# A helical minibinder against CheZ, mutation by mutation

The binder covers a long, mostly helical surface on the chemotaxis protein CheZ from *Thioclava*, rich in leucine and isoleucine and dotted with polar and charged residues. The binder itself has 76 residues and lays two helices along this surface.

Target sequence: MQQQARRVPLADLTARVGRELEALARMSISLQRALSASGIDSSLAPQIIRELQSIDRISQSLEDLGVFVSTLAEQISPDLACDADPIFASLRLQDLADALDPQHFTEIETRASEGDVSWL

Starting binder: MKPSRFQKAIIRIIRKQLRKQYNILKSIAKTLKYMLKALKEEGADEKLYKFLKKVIKALKRFQKRIKKLYKIVSKI

Backbone model:
């Protein structure tokens, strides 16, 4: 009746979100290492140091959330699917669309996004 | 008390990374909101719906904390 929308397993989307959250946790760890290597924290006001130290707690929480979301994906029935067209059509954010679409990575191998606003 | 040239370069990198993380968190939350909408239309399990709502709420808290850190780093 209607045009056939692209149906994507909900478990797959959820697992991909979990993996992206784990990747964010790794970025936060790298941020911590850069901050420590700079020595800037030894010359900052104590209240600023306390705020910057929250990066570690944020990183741990992001990793825990990523693991939780990935585990949740394993509990989702593989028969549950959703119409992904409204999700992908409304996402013009290149970083997340690229992470969720394997065809984009296979067809286009480029380093152009490395220095851009998008992550990667 | 002022940061060195080396420290300024690292601060700039940290600031840009915080902005990237904020944008990615925002995009993930938007994706999860659309997934919640799809779940409601499919009549999905109430427990799953509630869990995903909690994930979105946690992501909004992370967005606020990352934004605060961005402002702090931008003033150094």
């Amino acid at each position: 009746m209607q045009q056939q929308a692209r149906r994507v397993p909900l478990a797959d989307l959820t697992a991909r979100v979990g993996r992206e959250l784990e990747a964010l946790a790794r970025m936060s760890i790298s941020l911590q290492r850069a901050l420590s290597a700079s020595g800037i924290d030894s010359s900052l006001a104590p209240q600023i140091i306390r705020e910057l130290q929250s990066i570690d707690r944020i990183s741990q929480s992001l990793e825990d959330l990523g693991v939780f979301v990935s585990t949740l994906a394993e509990q989702i029935s593989p028969d549950l699917a959703c119409d992904a067209d409204p999700i992908f059509a409304s996402l013009r954010l290149q970083d997340l669309a690229d992470a969720l679409d394997p065809q984009h990575f296979t067809e286009i191998e480029t380093r152009a996004s490395e220095g851009d606003v998008s992550w990667l | 008390m002022k940061p060195s040239r080396f420290q300024k370069a690292i601060i700039r990198i940290i600031r840009k990374q915080l902005r990237k993380q904020y944008n990615i968190l925002k995009s993930i939350a938007k994706t999860l909101k659309y997934m919640l909408k799809a779940l409601k239309e499919e009549g999905a399990d109430e427990k799953l719906y509630k869990f995903l709502k909690k994930v979105i709420k946690a992501l909004k808290r992370f967005q606020k904390r990352i934004k605060k850190l961005y402002k702090i780093v931008s003033k150094i």

Every structure and outcome here reflects how a prediction model sees the interface, and none was measured in a lab. Each step mutates the parent, meaning the best design so far, and is compared with it. Mutations are always in the binder and are carried forward only when the variant becomes the new parent.

## Step 1: T31→Y + V55→L

What happens with a larger side chain on each helix? The variant is a poorer predicted binder. Y31 keeps the threonine's contact with target I87 and adds L13. However, where V55 touched target L65, F68 and V69, leucine retains only L65. The extra bulk may fit badly at either site.

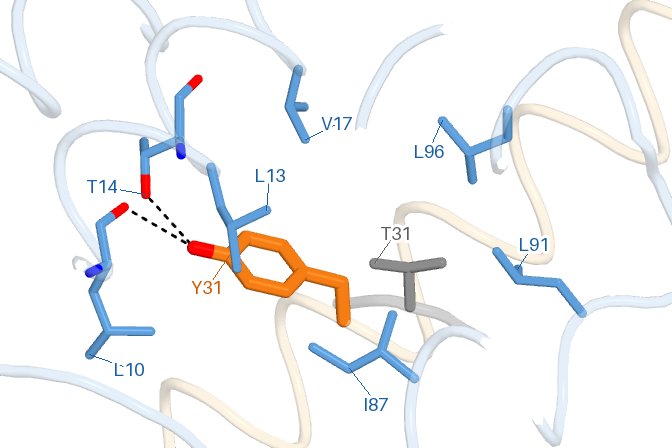
T31→Y near target L13 and I87, with the old side chain gray, the new one orange and target residues blue. In every panel, a dashed line is a polar contact in that particular model; only those that persist from model to model count as bonds in the text.

## Step 2: Y34→F + L52→V

How does the binder respond to losing a hydroxyl and shortening a leucine? The calculation disfavors the pair. F34 extends its packing from target I87 to P86 and S90, but V52 hardly reaches target L72, which the leucine rested against. Binder K30 also comes close to target R92, so looser packing and charge repulsion are both plausible costs.

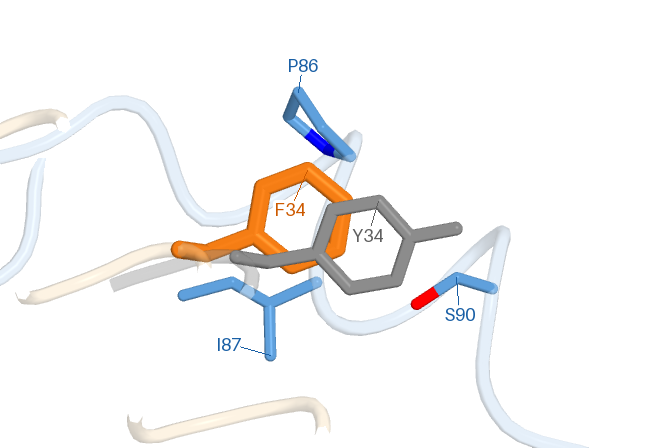
Y34→F beside target P86, I87 and S90.

## Step 3: L18→Y + K20→S

What do a tyrosine and a serine bring to the first helix? Together they are expected to reduce affinity. Y18 keeps the leucine's contact with target L31 and adds I55, while S20 gives up only the lysine's glancing approach to target E114 and D116. These contacts do not clearly explain the decline.

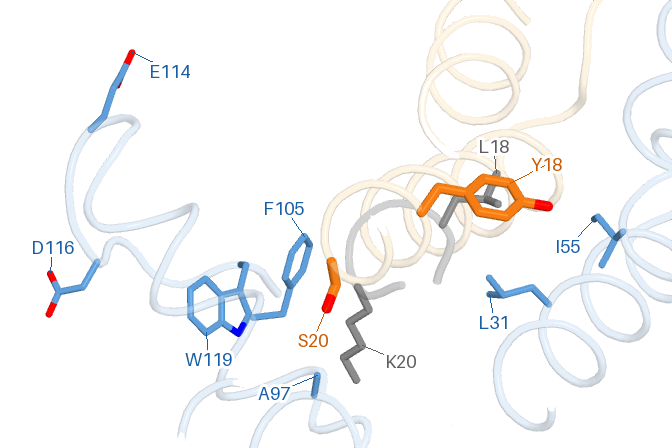
L18→Y and K20→S, with target residues including L31, I55, E114 and D116.

## Step 4: Y34→E + L48→F

Does it matter if one aromatic ring is removed and another added elsewhere? Predicted binding is about the same, and the parent stays. E34 packs against target I87 as the tyrosine did. On the second helix, F48 keeps the leucine's contacts with target L72 and I76 and also meets Q75, with no net benefit for the pair.

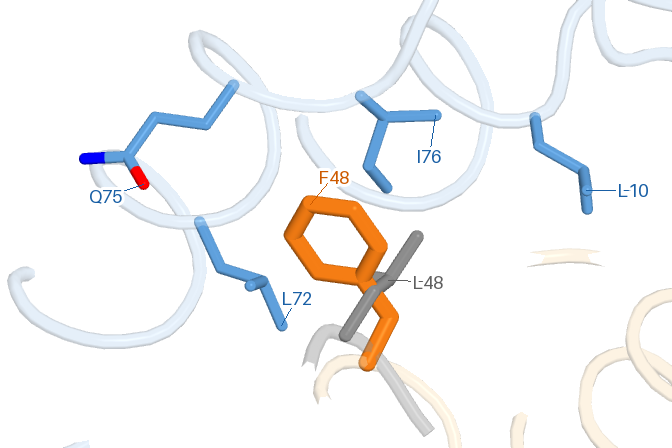
L48→F among target L10, L72, Q75 and I76.

## Step 5: L25→F + I28→V

What follows when one hydrophobic residue grows and its helical neighbor shrinks? This design is expected to be a weaker binder. F25 still lies against target L24, but V28 loses the isoleucine's contact with target L21 and only grazes L91. The binder shifts, gaining some second-helix contacts while losing others with target L31, L72 and I76. These central side chains may help determine how it sits.

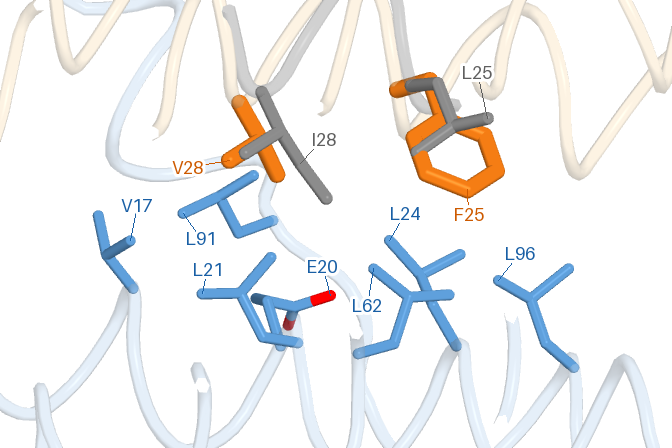
L25→F and I28→V, with target residues including L21, L24 and L91.

## Step 6: S27→E + D45→Q

What is the effect of adding an acid to the first helix and removing one from the connecting loop? The pair is strongly favored by the calculation, and the variant becomes the parent.

S27 touched only target L93. The longer glutamate lies along target L91, R92, L93 and L96 and hydrogen-bonds to the backbone of R92. Loops often leave backbone NH groups free, and a carboxylate is a good partner for them. Binder I28, T31 and A58 also gain contacts with target L96, L100 and L65, respectively. Position 45 has no steady contact before or after, so E27 is the likelier cause, although it is not tested alone.

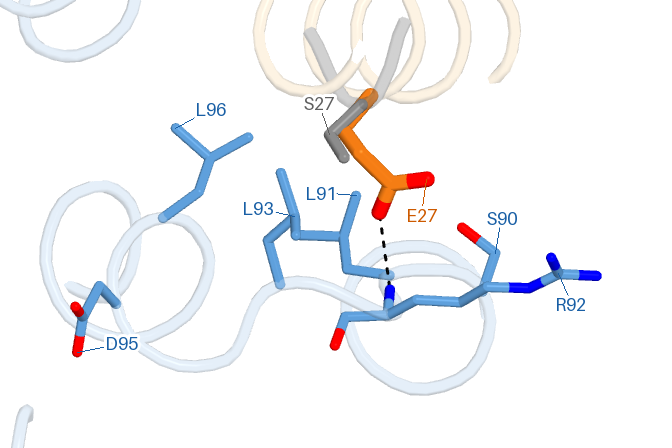
S27→E beside target S90, L91, R92, L93, D95 and L96.

## Step 7: P3→F + A38→T

How do mutations near opposite ends of the first helix fare? They are expected to enhance affinity, and both pass into the new parent. P3, in the binder's opening loop, had no lasting contact, whereas F3 reaches target I40 and S43. T38 touches target C82 just as alanine did. The ring plausibly extends the buried surface, though the two contributions cannot be separated.

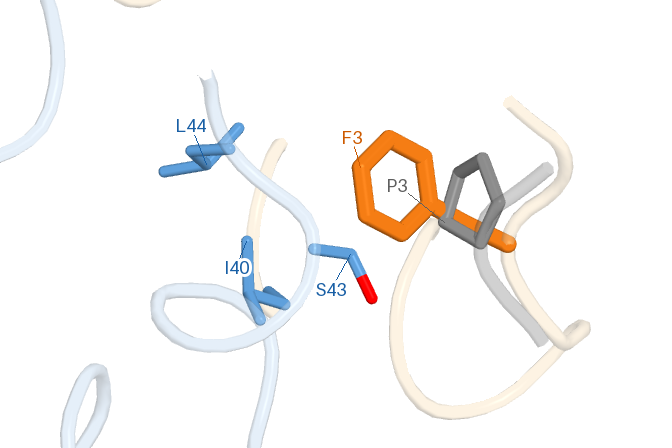
P3→F near target I40, S43 and L44.

## Step 8: F62→T + K68→H

What do threonine and histidine do on the second helix? The calculation shows no clear preference, so the parent is kept. F62 spanned target I58, S61, L62 and L65, while T62 meets only L62. H68 replaces the lysine's salt bridge to target E51 with a hydrogen bond. New contacts elsewhere, such as binder L25 against target L62, may compensate.

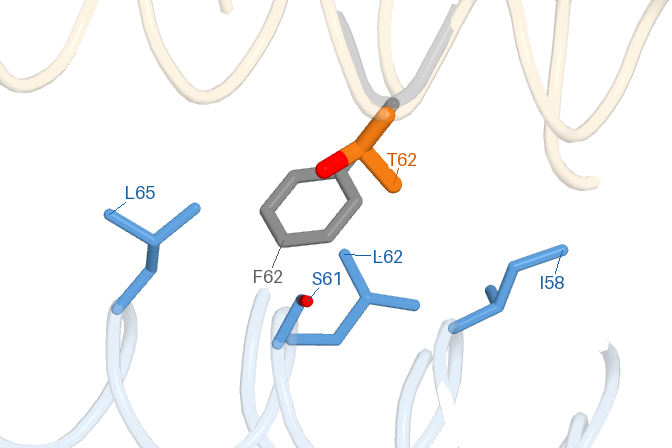
F62→T facing target I58, S61, L62 and L65.

## Step 9: E42→D + K68→R

Does reshaping two charged residues make a difference? Expected affinity hardly moves, and neither mutation is retained. In this parent, E42 only brushes target R7 and L80, and the shorter D42 settles against L80. R68 preserves the salt bridge to target E51 and adds packing there. Conserved charges may explain the similar result.

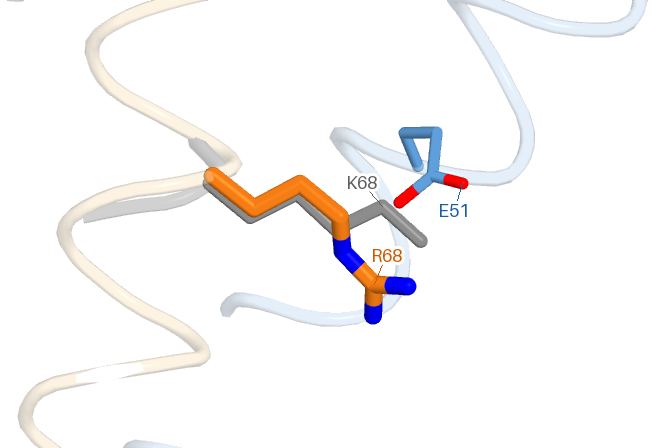
K68→R next to target E51.

## Step 10: Q17→H + F62→I

What if position 17 gains a ring and position 62 loses one? The result is a comparable predicted binder, leaving the parent in place. H17 adds target M27 to the glutamine's contact with L31, while I62 keeps target S61 and L62 but lets go of I58 and L65. As in step 8, the ring at binder position 62 appears dispensable.

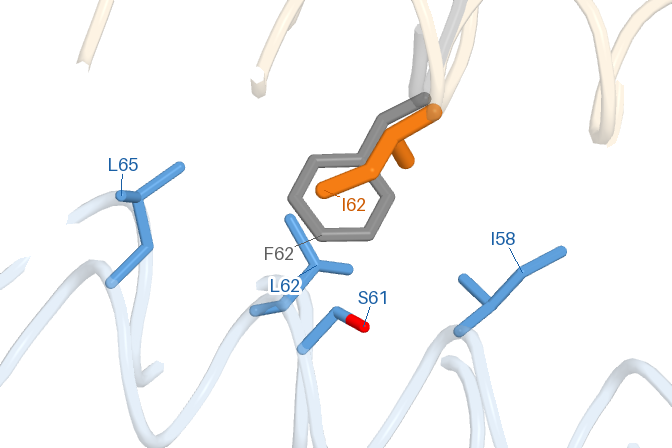
F62→I with target I58, S61, L62 and L65.

## Step 11: E27→Y + L69→I

How does tyrosine at 27 combine with isoleucine at 69? Weaker binding is expected. Y27 touches target L91 and L96 but lacks the hydrogen bonds that the parent's glutamate makes to the backbone of target R92 and L93. I69 trades target E51 and L52 for I55. Losing the polar grip on the loop is a likely cost, though either mutation could contribute.

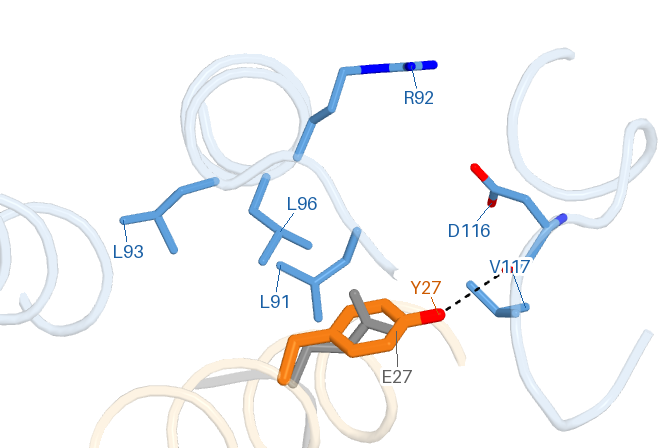
E27→Y, with target residues including L91, R92, L93 and L96.

## Step 12: T31→S + F51→L

What comes of trimming a side chain on each helix? The variant is disfavored by the calculation. T31 rested on target L13 and I87, whereas serine, a methyl group smaller, only skims target I87, L91 and L100. L51 keeps target L72 but loses the ring's contact with F68. Both mutations seem to leave hydrophobic surface less well covered.

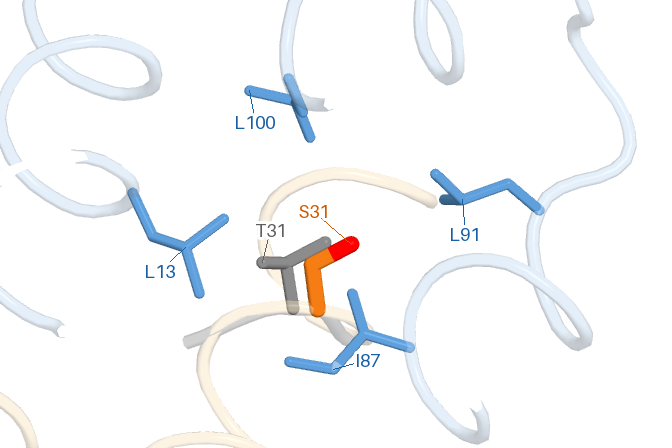
T31→S among target L13, I87, L91 and L100.

## Step 13: I24→F + F51→Y

How does the interface take an added ring and an added hydroxyl? They make a poorer predicted binder. F24 retains target L24, L93 and L96 and adds E20, while Y51 still meets target F68 and L72. Binder E27, however, loses its hydrogen bond to the backbone of target L93. The ring may disturb that loop, or the hydroxyl may be costly to bury; the contacts do not settle it.

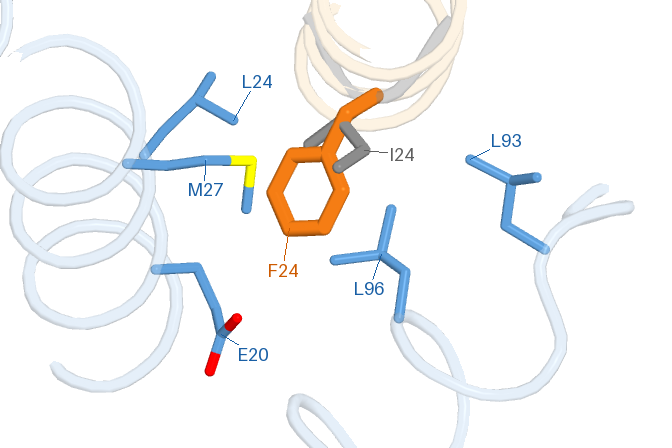
I24→F near target E20, L24, M27, L93 and L96.

## Step 14: A58→V + L69→F

What does more bulk along the second helix do? Here it is expected to reduce affinity. V58 touches target L65 as alanine did, and F69 keeps target L52 while exchanging E51 for I55. Contacts rearrange elsewhere too, with binder V55 losing target F68. Both replacements of binder L69 give up target E51, hinting that leucine's shape suits this site, but neither is tested alone.

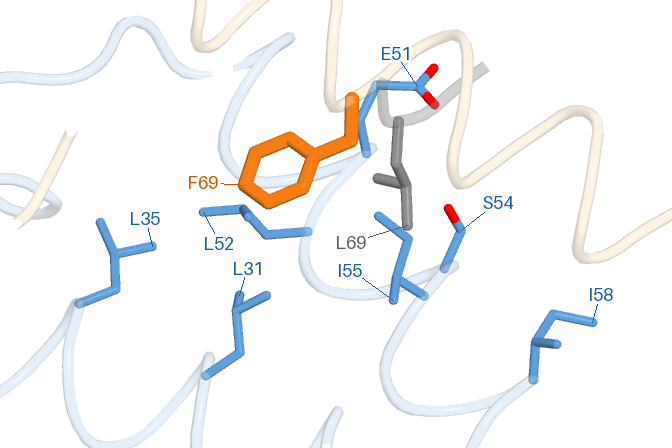
L69→F, with target residues including E51, L52 and I55.

## Step 15: Q21→M + T31→V

What happens when two polar residues on the first helix become nonpolar? The design is a better predicted binder and takes over as the parent.

M21 gives up the glutamine's hydrogen bonds to target S28 and the L24 backbone, and packs against target L24, M27 and S28. V31 has threonine's branched shape with a methyl in place of the hydroxyl, and adds target L91 to L13 and I87. Nonpolar groups probably cost less to bury among these leucines. Alongside steps 1 and 12, this suggests that binder position 31 suits something larger than serine and smaller than tyrosine.

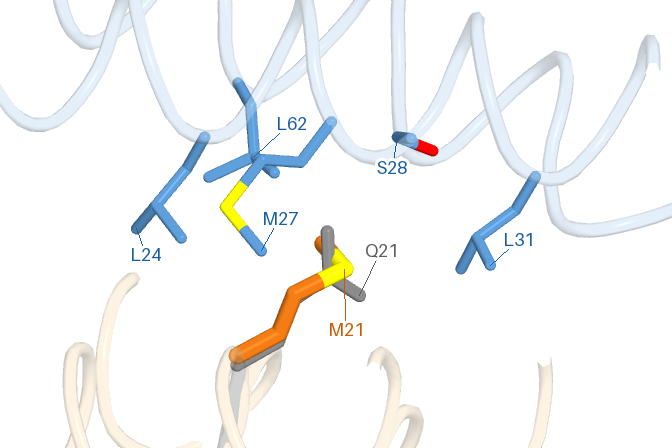
Q21→M beside target L24, M27, S28, L31 and L62.

## Step 16: I24→E + E27→L

What if the glutamate moves from position 27 to 24, leaving a leucine behind? The calculation disfavors the move. E24 keeps target L24, loses the isoleucine's contacts with target L93 and L96, and sits near the negative charge of target E20. L27 scarcely reaches target L91, and its side chain cannot hydrogen-bond to the loop. Repulsion and lost anchoring probably both contribute.

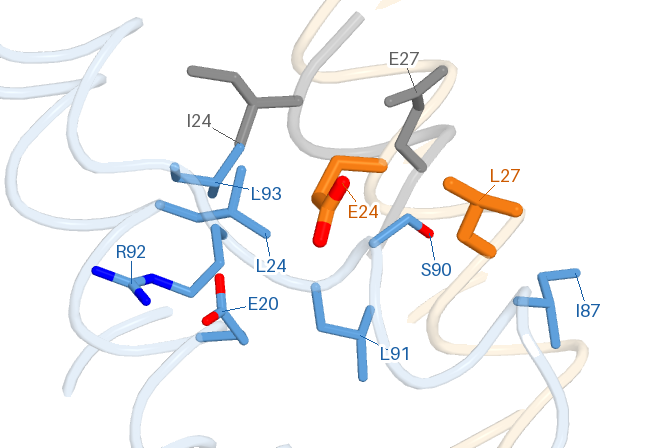
I24→E and E27→L, with target residues including E20, L24, L91, R92 and L93.

## The resulting design

The best design comes from step 15 and carries P3→F + Q21→M + S27→E + T31→V + A38→T + D45→Q. It is expected to be a far stronger binder than the starting design.

Final binder: MKFSRFQKAIIRIIRKQLRKMYNILKEIAKVLKYMLKTLKEEGAQEKLYKFLKKVIKALKRFQKRIKKLYKIVSKI

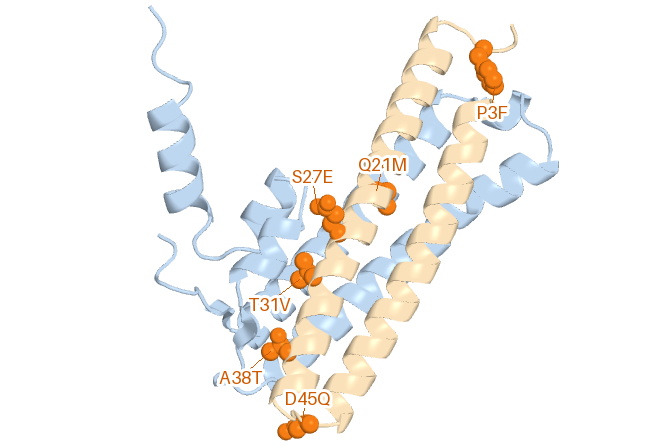
The final complex, with CheZ pale blue, the binder pale orange and side chains that differ from the start as orange spheres.

## What CheZ wants from a binder

The predictions favor a long hydrophobic face with well-placed polar anchors. Because mutations come in pairs, preferences at single positions remain inferences.

The clearest preference is for glutamate at binder position 27, bonded to the backbone of target R92 and L93. Around it, the calculation favors moderately sized nonpolar residues: binder M21, I24, L25, I28 and V31 cover target L13, L24, M27, I87, L91, L93 and L96. At one end, an aromatic residue at binder position 3 extends the interface over target I40 and S43.

On the second helix, favored designs keep binder F51, L52 and V55 against the patch formed by target L65, F68, V69 and L72, and binder L69 against target E51 and L52. Binder position 62 tolerates smaller residues, and position 68 accepts lysine, arginine or histidine opposite target E51.

The predictions argue against rings at binder positions 24, 25, 31 and 69, against trimming positions 28, 31, 51 and 52, and against replacing binder E27 or placing an acid beside target E20.